The starting design is a 92-residue helical minibinder set against a bacterial N5-carboxyaminoimidazole ribonucleotide mutase.

Target sequence: MFVSIIMGSKSDSAHADKIDQKLKNFGIKCEKHVASAHKVPEKVLDILAKNEKKNEAICYITIAGRSNALSGFVAANTAYPVIACPPFADKTDMMLNINSTLQMPSDTPALTVLDAGNAALAAARILGLTEEKLLSSNRKYIKNLKSNF

Starting binder sequence: SDDEELKLTEEKLKEVINDVMNWAYAYFLIKYGKYDKKVYKKFKEELQKNRDKFMEEAKKNSGGNLISAFLFLLKELKKFTDKFIEEEKKKQ

This is the structural model for those sequences.
């Protein structure tokens, strides 16, 4: 199993790195790609096709700022789960991005998680549905959080 | 203040229309159902021809508010895209 991060722009690398760092704490492999759905849709499709050949459990995390539909495009072209984790500079930028992310056509199911750490945790829980050791790690993570309260 | 950030300016409108057009390009690819380079190029060109019209409509219909202009443009470009797809599929 692994997480495939697709960034709409190279400038999103720092956001992707936050997600990757959290995934590493769970021992989850992460692959990072840069591909814009509107500029190079064929590059996005090629990433998805290559991942299908790996024949393992995948969770996609898409990172696209501004008004981008990358998550919907990926969700329309894979049976694997897709989490949109857009970066934003401020509340105005967040409001614009979330509205465009959520306005995708029917039958393109993408989840949206704004916090980078929470996007990694969500991917870990999804992949943990079929990975016994990861499910156990998720339970331990929650237990440890409660012990700090 | 937050109110100043929400004020629609010419500079912000230029950014917003470009953003929503990029969104519409990807929305087209999703909704059309397959990647066809010729049709995709035609769609992008037709949308680009209408850019100034959409900007003027957003100015008139947003009450000077950036979020309202953005939501107006999302709705209008979605309609434009759906209509283009409908007409394009009739030719097949």
């Amino acid at each position: 199993m692994f997480v495939s991060i697709i960034m709409g722009s190279k400038s999103d690398s720092a956001h992707a790195d936050k997600i990757d760092q959290k995934l590493k704490n769970f021992g989850i492999k992460c692959e990072k790609h840069v591909a814009s759905a509107h500029k190079v849709p064929e590059k996005v499709l090629d990433i998805l096709a290559k991942n299908e050949k790996k024949n393992e459990a995948i969770c996609y995390i898409t990172i696209a700022g501004r008004s981008n539909a990358l998550s919907g495009f990926v969700a329309a072209n894979t049976a694997y789960p897709v989490i949109a984790c857009p970066p934003f500079a401020d509340k105005t930028d967040m409001m614009l991005n979330i509205n465009s992310t959520l306005q995708m056509p029917s039958d393109t199911p993408a989840l949206t998680v704004l916090d980078a750490g929470n996007a990694a945790l969500a991917a870990a829980r999804i992949l943990g549905l079929t990975e016994e050791k990861l499910l156990s790690s998720n339970r331990k993570y929650i237990k440890n959080l409660k012990s700090n309260f | 203040s937050d109110d100043e950030e929400l004020k629609l300016t010419e500079e912000k409108l230029k950014e917003v229309i470009n953003d929503v057009m990029n969104w519409a390009y990807a929305y087209f690819l999703i909704k059309y159902g397959k990647y066809d380079k010729k049709v995709y190029k035609k769609f992008k060109e037709e949308l680009q021809k209408n850019r100034d019209k959409f900007m003027e409509e957003a100015k008139k219909n947003s009450g000077g508010n950036l979020i309202s202009a953005f939501l107006f443009l999302l709705k209008e470009l979605k309609k434009f895209t759906d209509k283009f797809i409908e007409e394009e599929k009739k030719k097949q």

Binder helix 2 supplies much of the interface, running from target R66 past H38 and A69 to P41, F73 and P105. The following loop meets target P41 and E42, helix 4 lies against target L96, N99 and S100, and helix 1 reaches target D90 and T92.

All structures and binding outcomes here are computed predictions, not measurements. Each candidate mutates the running best, which is initially the starting design.

## Candidate 1: L29→E

Compared with the running best, does L29→E improve binding? No, predicted binding declines sharply. Binder L29, on helix 2, rests against target P41 and F73. With glutamate there, the model finds no reliable binding arrangement. The likely cost is placing a charged group, which prefers water, against nonpolar rings.

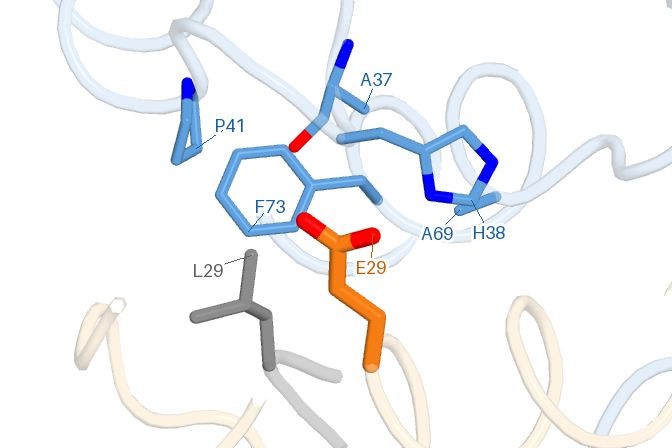
L29→E near target H38, P41 and F73, with the old side chain gray, the new one orange and target residues blue. Here and below, any dashes link polar atoms that lie close in one sampled model; the text follows the consensus of the predictions, so the two can differ.

## Candidate 2: R51→K

Does R51→K give a stronger binder, a weaker binder or no change? Essentially no change is predicted. Neither arginine nor lysine keeps a steady contact with the target from this helix 3 position, and both carry a positive charge. The starting design remains the running best.

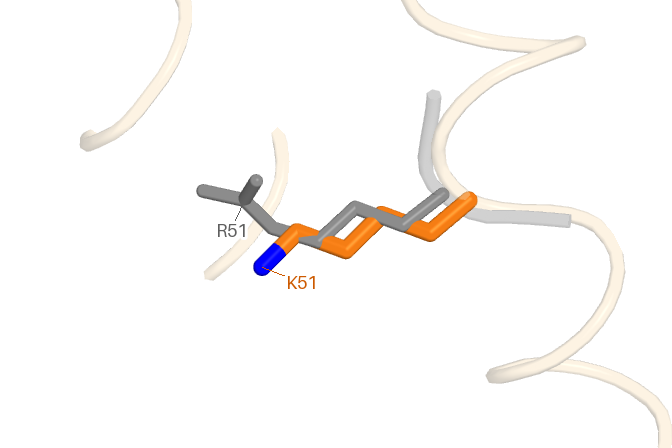
R51→K, with no target residue near enough to be drawn.

## Candidate 3: F70→Q

Would F70→Q be worth keeping for binding? Yes, predicted binding improves greatly. On binder helix 4, phenylalanine simply leans on target L96. Glutamine keeps that contact and adds hydrogen bonds to target S67, N99 and the backbone of L96. Its amide can both donate and accept hydrogen bonds, which appears to suit this partly polar site.

Elsewhere, binder W23 gains contact with target N68, and binder I67 with target M95. Q70 is carried forward.

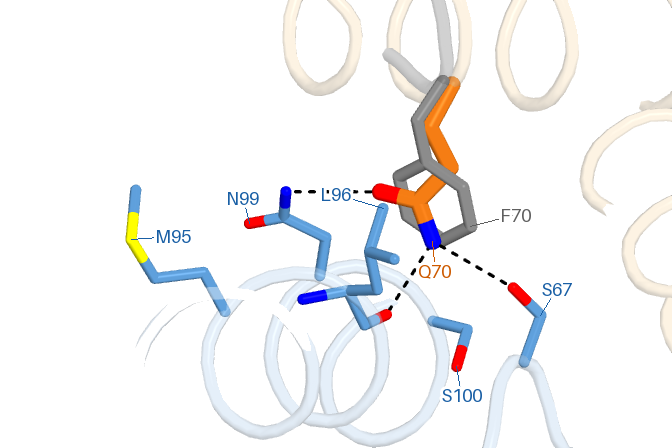
F70→Q among target S67, L96 and N99.

## Candidate 4: D19→N

Is D19→N an improvement or a regression over the running best? A large regression in predicted binding. Binder D19, on helix 2, lies against target R66 and S67 and forms a salt bridge with R66. Asparagine is similar in size and still touches both, but it is neutral and loses the salt bridge. Charge therefore seems to matter here, and D19 stays.

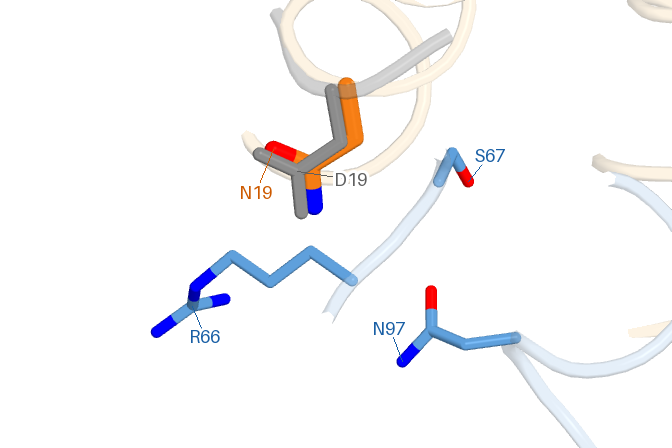
D19→N beside target R66, S67 and N97.

## Candidate 5: W23→L and E56→K

Would you expect W23→L with E56→K to loosen the binder's hold? Yes, the modelled hold loosens greatly. Binder W23, on helix 2, nestles among target N68, A69, S100, Q103 and M104 and hydrogen-bonds to the S100 backbone. Binder E56, on helix 3, has no lasting target contact. The double mutant has no dependable placement and is dropped. Losing tryptophan is the likelier cause, though this pair alone cannot establish that.

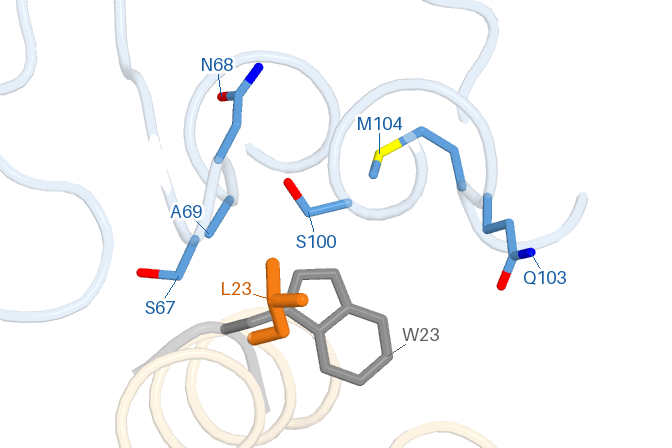
W23→L amid target N68, A69, S100, Q103 and M104.

## Candidate 6: W23→L

Is complex formation favoured or disfavoured by W23→L alone? Strongly disfavoured in the prediction. Again no convincing complex emerges, so the loss does not require E56→K. Leucine is hydrophobic too, but it lacks the broad ring and the NH that bonds to the target S100 backbone. Either feature, or both, may explain the result. Binder W23 stays.

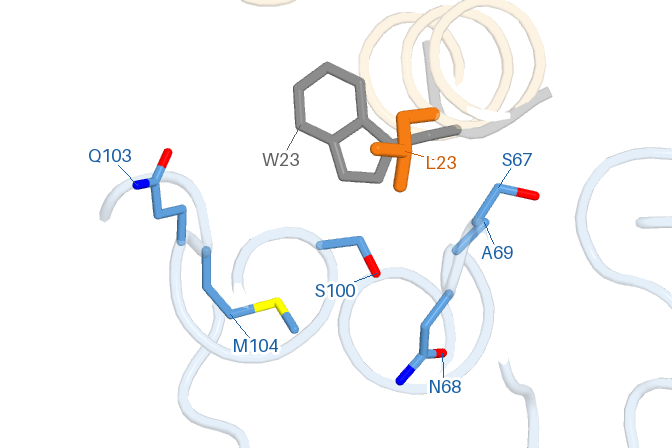
W23→L with target S67, A69, S100 and M104 around it.

## Candidate 7: A26→V

Does the A26→V version bind better than the running best? Yes, predicted binding improves. Binder A26, on helix 2, only grazes target A37, H38 and A69. Valine packs against all of them and reaches target F73, suggesting that its extra methyl groups fill spare room.

Binder I30 also gains contact with target A76, and binder K78 touches and hydrogen-bonds to target Q103, while binder W23 loses target N68. V26 joins Q70 in the running best.

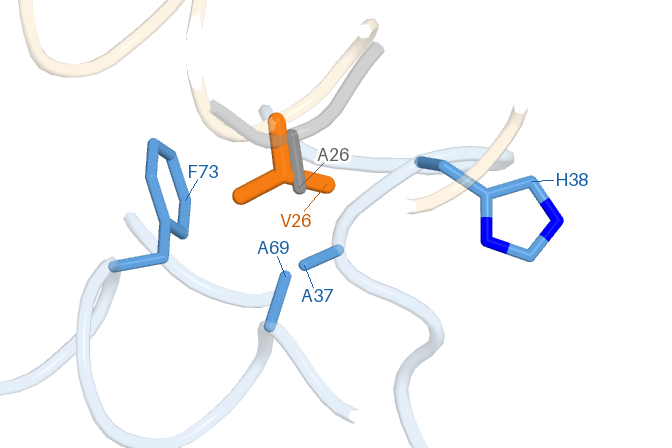
A26→V facing target A37, H38, A69 and F73.

## Candidate 8: Q70→F

Where does Q70→F belong: stronger binder, weaker binder or no change? Weaker binder, by prediction. Restoring phenylalanine preserves contact with target L96 but removes the hydrogen bonds to its backbone and to target S67 and N99. This supports the inference that those bonds remain useful with binder V26 present. Q70 is retained.

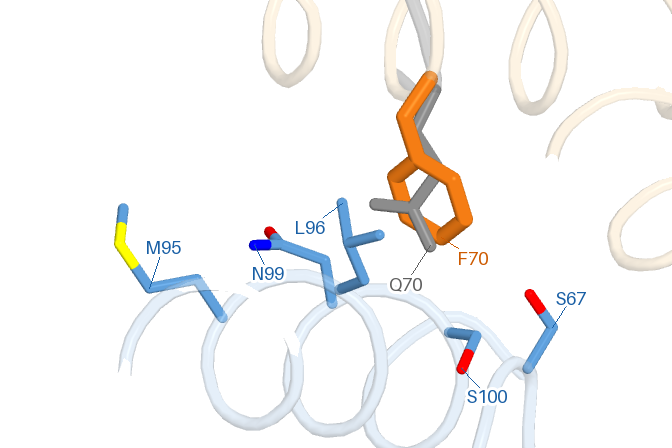
Q70→F next to target S67, L96 and N99.

## Candidate 9: L6→Q and I30→V

If L6→Q and I30→V were adopted together, would they be worth keeping? Yes, computed binding improves. On binder helix 1, L6 only brushes target T92, and glutamine makes similarly faint contact with target T92 and M95. On helix 2, binder I30 meets target G72, F73, A76 and P105, and the shorter valine trades G72 for target M104.

Valine may fit this nonpolar patch better, but neither mutation is tested alone, so neither can take the credit. Both are carried forward with V26 and Q70.

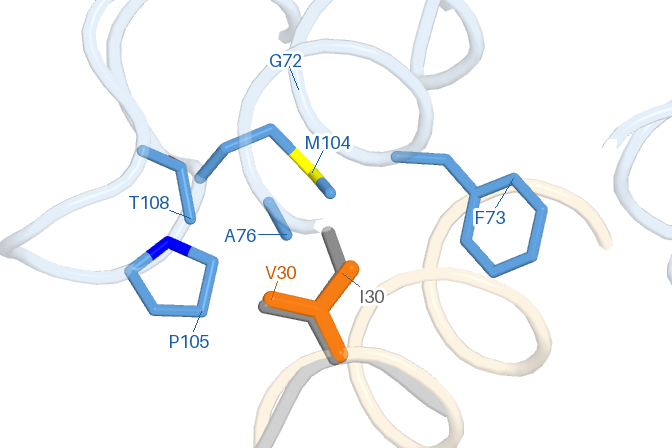
I30→V by target G72, F73, A76, M104 and P105.

## Candidate 10: V20→R

In terms of binding, is V20→R an improvement or a regression? A large predicted regression. Binder V20, on helix 2, scarcely reaches target S67. Arginine hydrogen-bonds to target S67 and the L96 backbone, both already partners of binder Q70, and Q70 loses its bond to S67. The bulky, charged newcomer may compete for a site that is already well served. V20 stays.

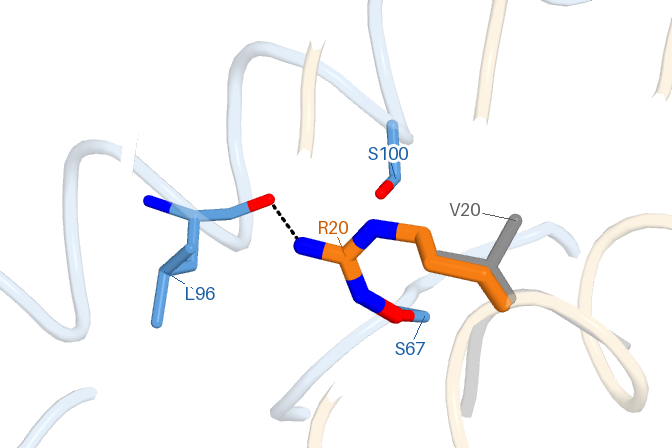
V20→R near target S67, L96 and S100.

## Candidate 11: Y27→K

Would you expect Y27→K to loosen the hold on the target? Yes, the predicted hold is far looser. Binder Y27, on helix 2, lies against target P105. Lysine still touches that proline and adds a hydrogen bond to the target Q103 backbone. However, binder K78 loses its bond to Q103, and binder W23 and V30 lose contact with target S67 and M104, respectively. Aromatic rings often pack well on proline, and a flexible lysine may be a poor substitute. Y27 is kept.

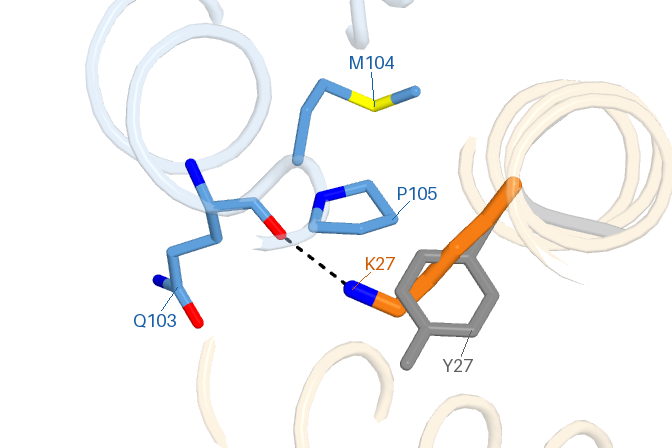
Y27→K alongside target Q103, M104 and P105.

## Candidate 12: D19→T and L29→T

Do D19→T and L29→T together favour or disfavour complex formation? They strongly disfavour it in the model, which gives no trustworthy bound arrangement. Threonine cannot reproduce the salt bridge from binder D19 to target R66, and it is shorter and more polar than binder L29, which covers target P41 and F73. Either loss could contribute, and neither mutation is kept.

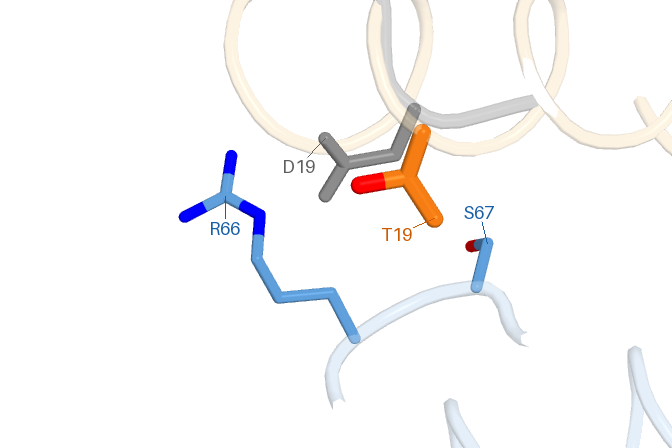
D19→T near target R66 and S67, with the variant laid onto the earlier design's pose.

## Candidate 13: E5→P and Y35→F

Compared with the running best, do E5→P and Y35→F improve binding? No, predicted binding falls steeply. Binder E5 sits near the like-charged target D90. Proline removes that pairing and touches target T92, but may disturb binder helix 1. In the binder's loop, F35 still lies against target P41 and E42 but lacks the hydroxyl that bonds to E42.

Hydrogen bonds from binder Q70 to target N99 and binder K78 to target Q103 also disappear. The mutations' effects cannot be separated, and both are dropped.

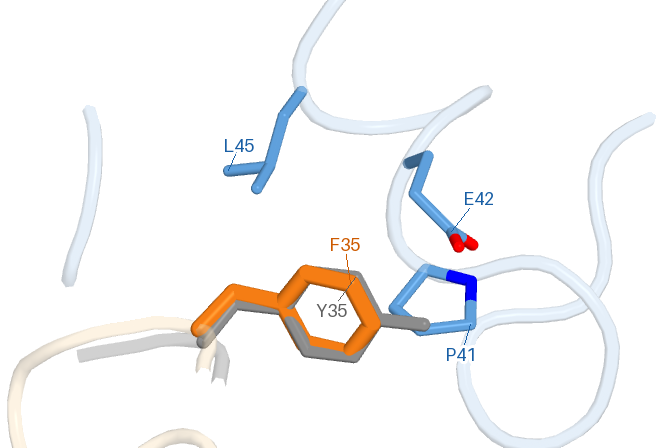
Y35→F beside target P41, E42 and L45.

## Candidate 14: Y27→P

Is Y27→P best classed as stronger, weaker or unchanged? A far weaker binder is predicted, with no settled position on the target. Proline removes the aromatic ring that meets target P105. It also lacks a backbone NH, so it may distort helix 2 in the middle of the binding face. Binder Y27 stays.

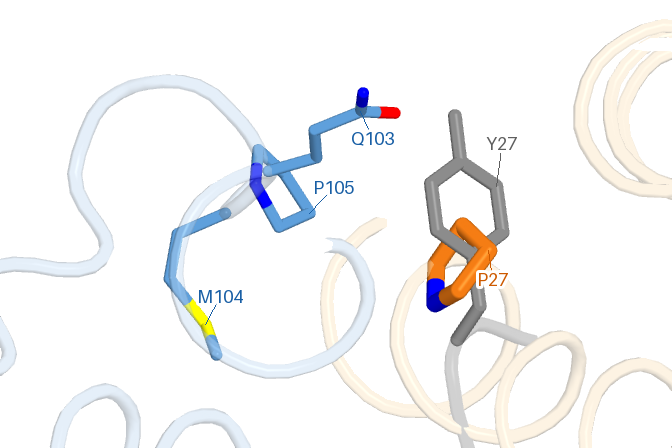
Y27→P near target Q103, M104 and P105.

## Candidate 15: I67→R

Would I67→R be worth adopting for binding? No, predicted binding declines greatly. Binder I67, on helix 4, sits against target M95 and L96, and with arginine the model cannot place the binder reliably. A long, charged side chain probably suits these nonpolar neighbours poorly. The running best is unchanged.

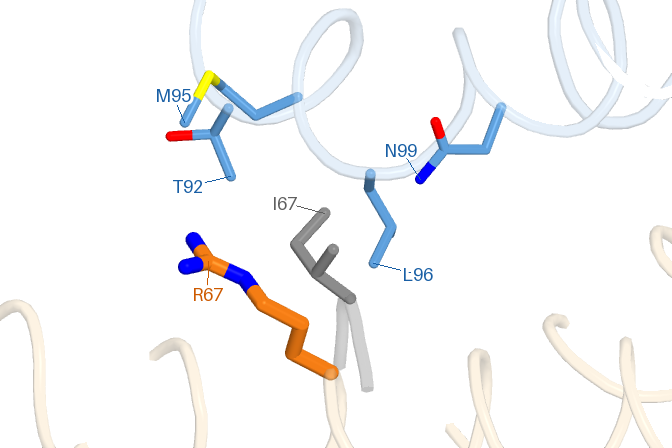
I67→R among target T92, M95, L96 and N99.

## Candidate 16: Y25→F and V30→D

Is Y25→F with V30→D an improvement or a regression? A large regression is predicted, with no well-defined complex. On helix 2, binder Y25 contacts target H38, while binder V30 meets target F73, A76, M104 and P105. Phenylalanine preserves the ring, whereas aspartate brings charge into a nonpolar patch. That makes V30→D the more plausible cause, though it is not isolated. Neither mutation is kept.

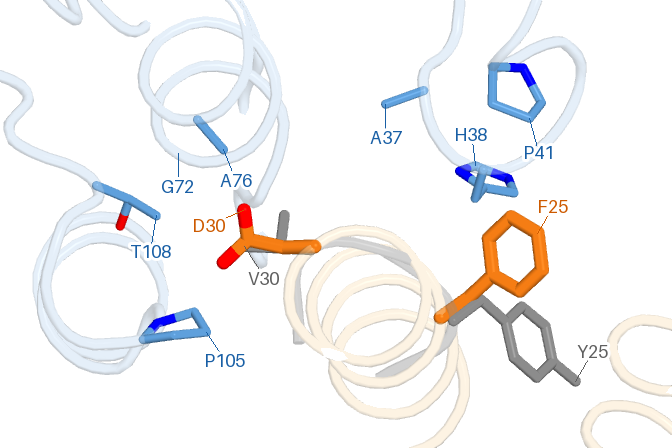
Y25→F and V30→D near target H38, A76 and P105, with the variant laid onto the earlier design's pose.

## The overall best

The best design is candidate 9, carrying L6→Q, A26→V, I30→V and F70→Q. It is predicted to bind far better than the start, and its interface is modelled with confidence.

Final binder sequence: SDDEEQKLTEEKLKEVINDVMNWAYVYFLVKYGKYDKKVYKKFKEELQKNRDKFMEEAKKNSGGNLISAQLFLLKELKKFTDKFIEEEKKKQ

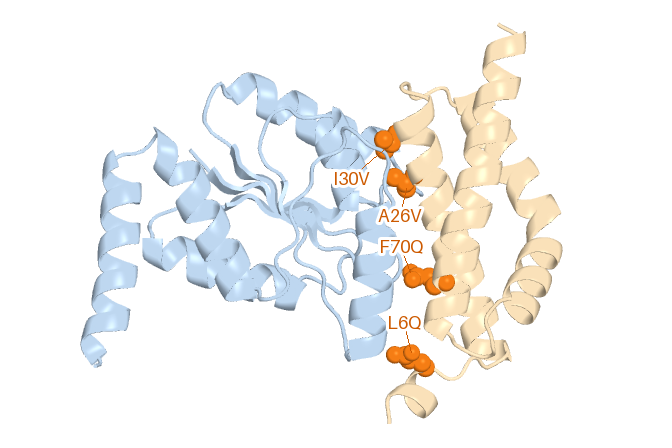
The whole final complex, with the target pale blue, the binder pale orange and side chains that differ from the start as orange spheres.

## What this target wants

The predictions favour a largely nonpolar face on binder helix 2. They prefer tryptophan at 23, bonded to the target S100 backbone, and valine over alanine at 26, beside target A37, H38 and A69. Tyrosine at 27 suits target P105, and leucine at 29 suits target P41 and F73. A compact hydrophobic residue appears to fit position 30, although that evidence comes from paired mutations.

Around this face, the predictions favour well-matched polar partners: aspartate at binder 19 for target R66, and glutamine at binder 70 for target S67, N99 and the L96 backbone. Binder 67 fares better as isoleucine than as arginine against target M95 and L96. The bond from binder Y35 to target E42 may also help, but is not tested alone.

The predictions argue against putting charge on the nonpolar patches, shrinking binder W23, neutralizing binder D19 or placing proline in the middle of helix 2. They also caution against new hydrogen bonds that displace existing ones, as arginine at binder 20 and lysine at binder 27 appear to do.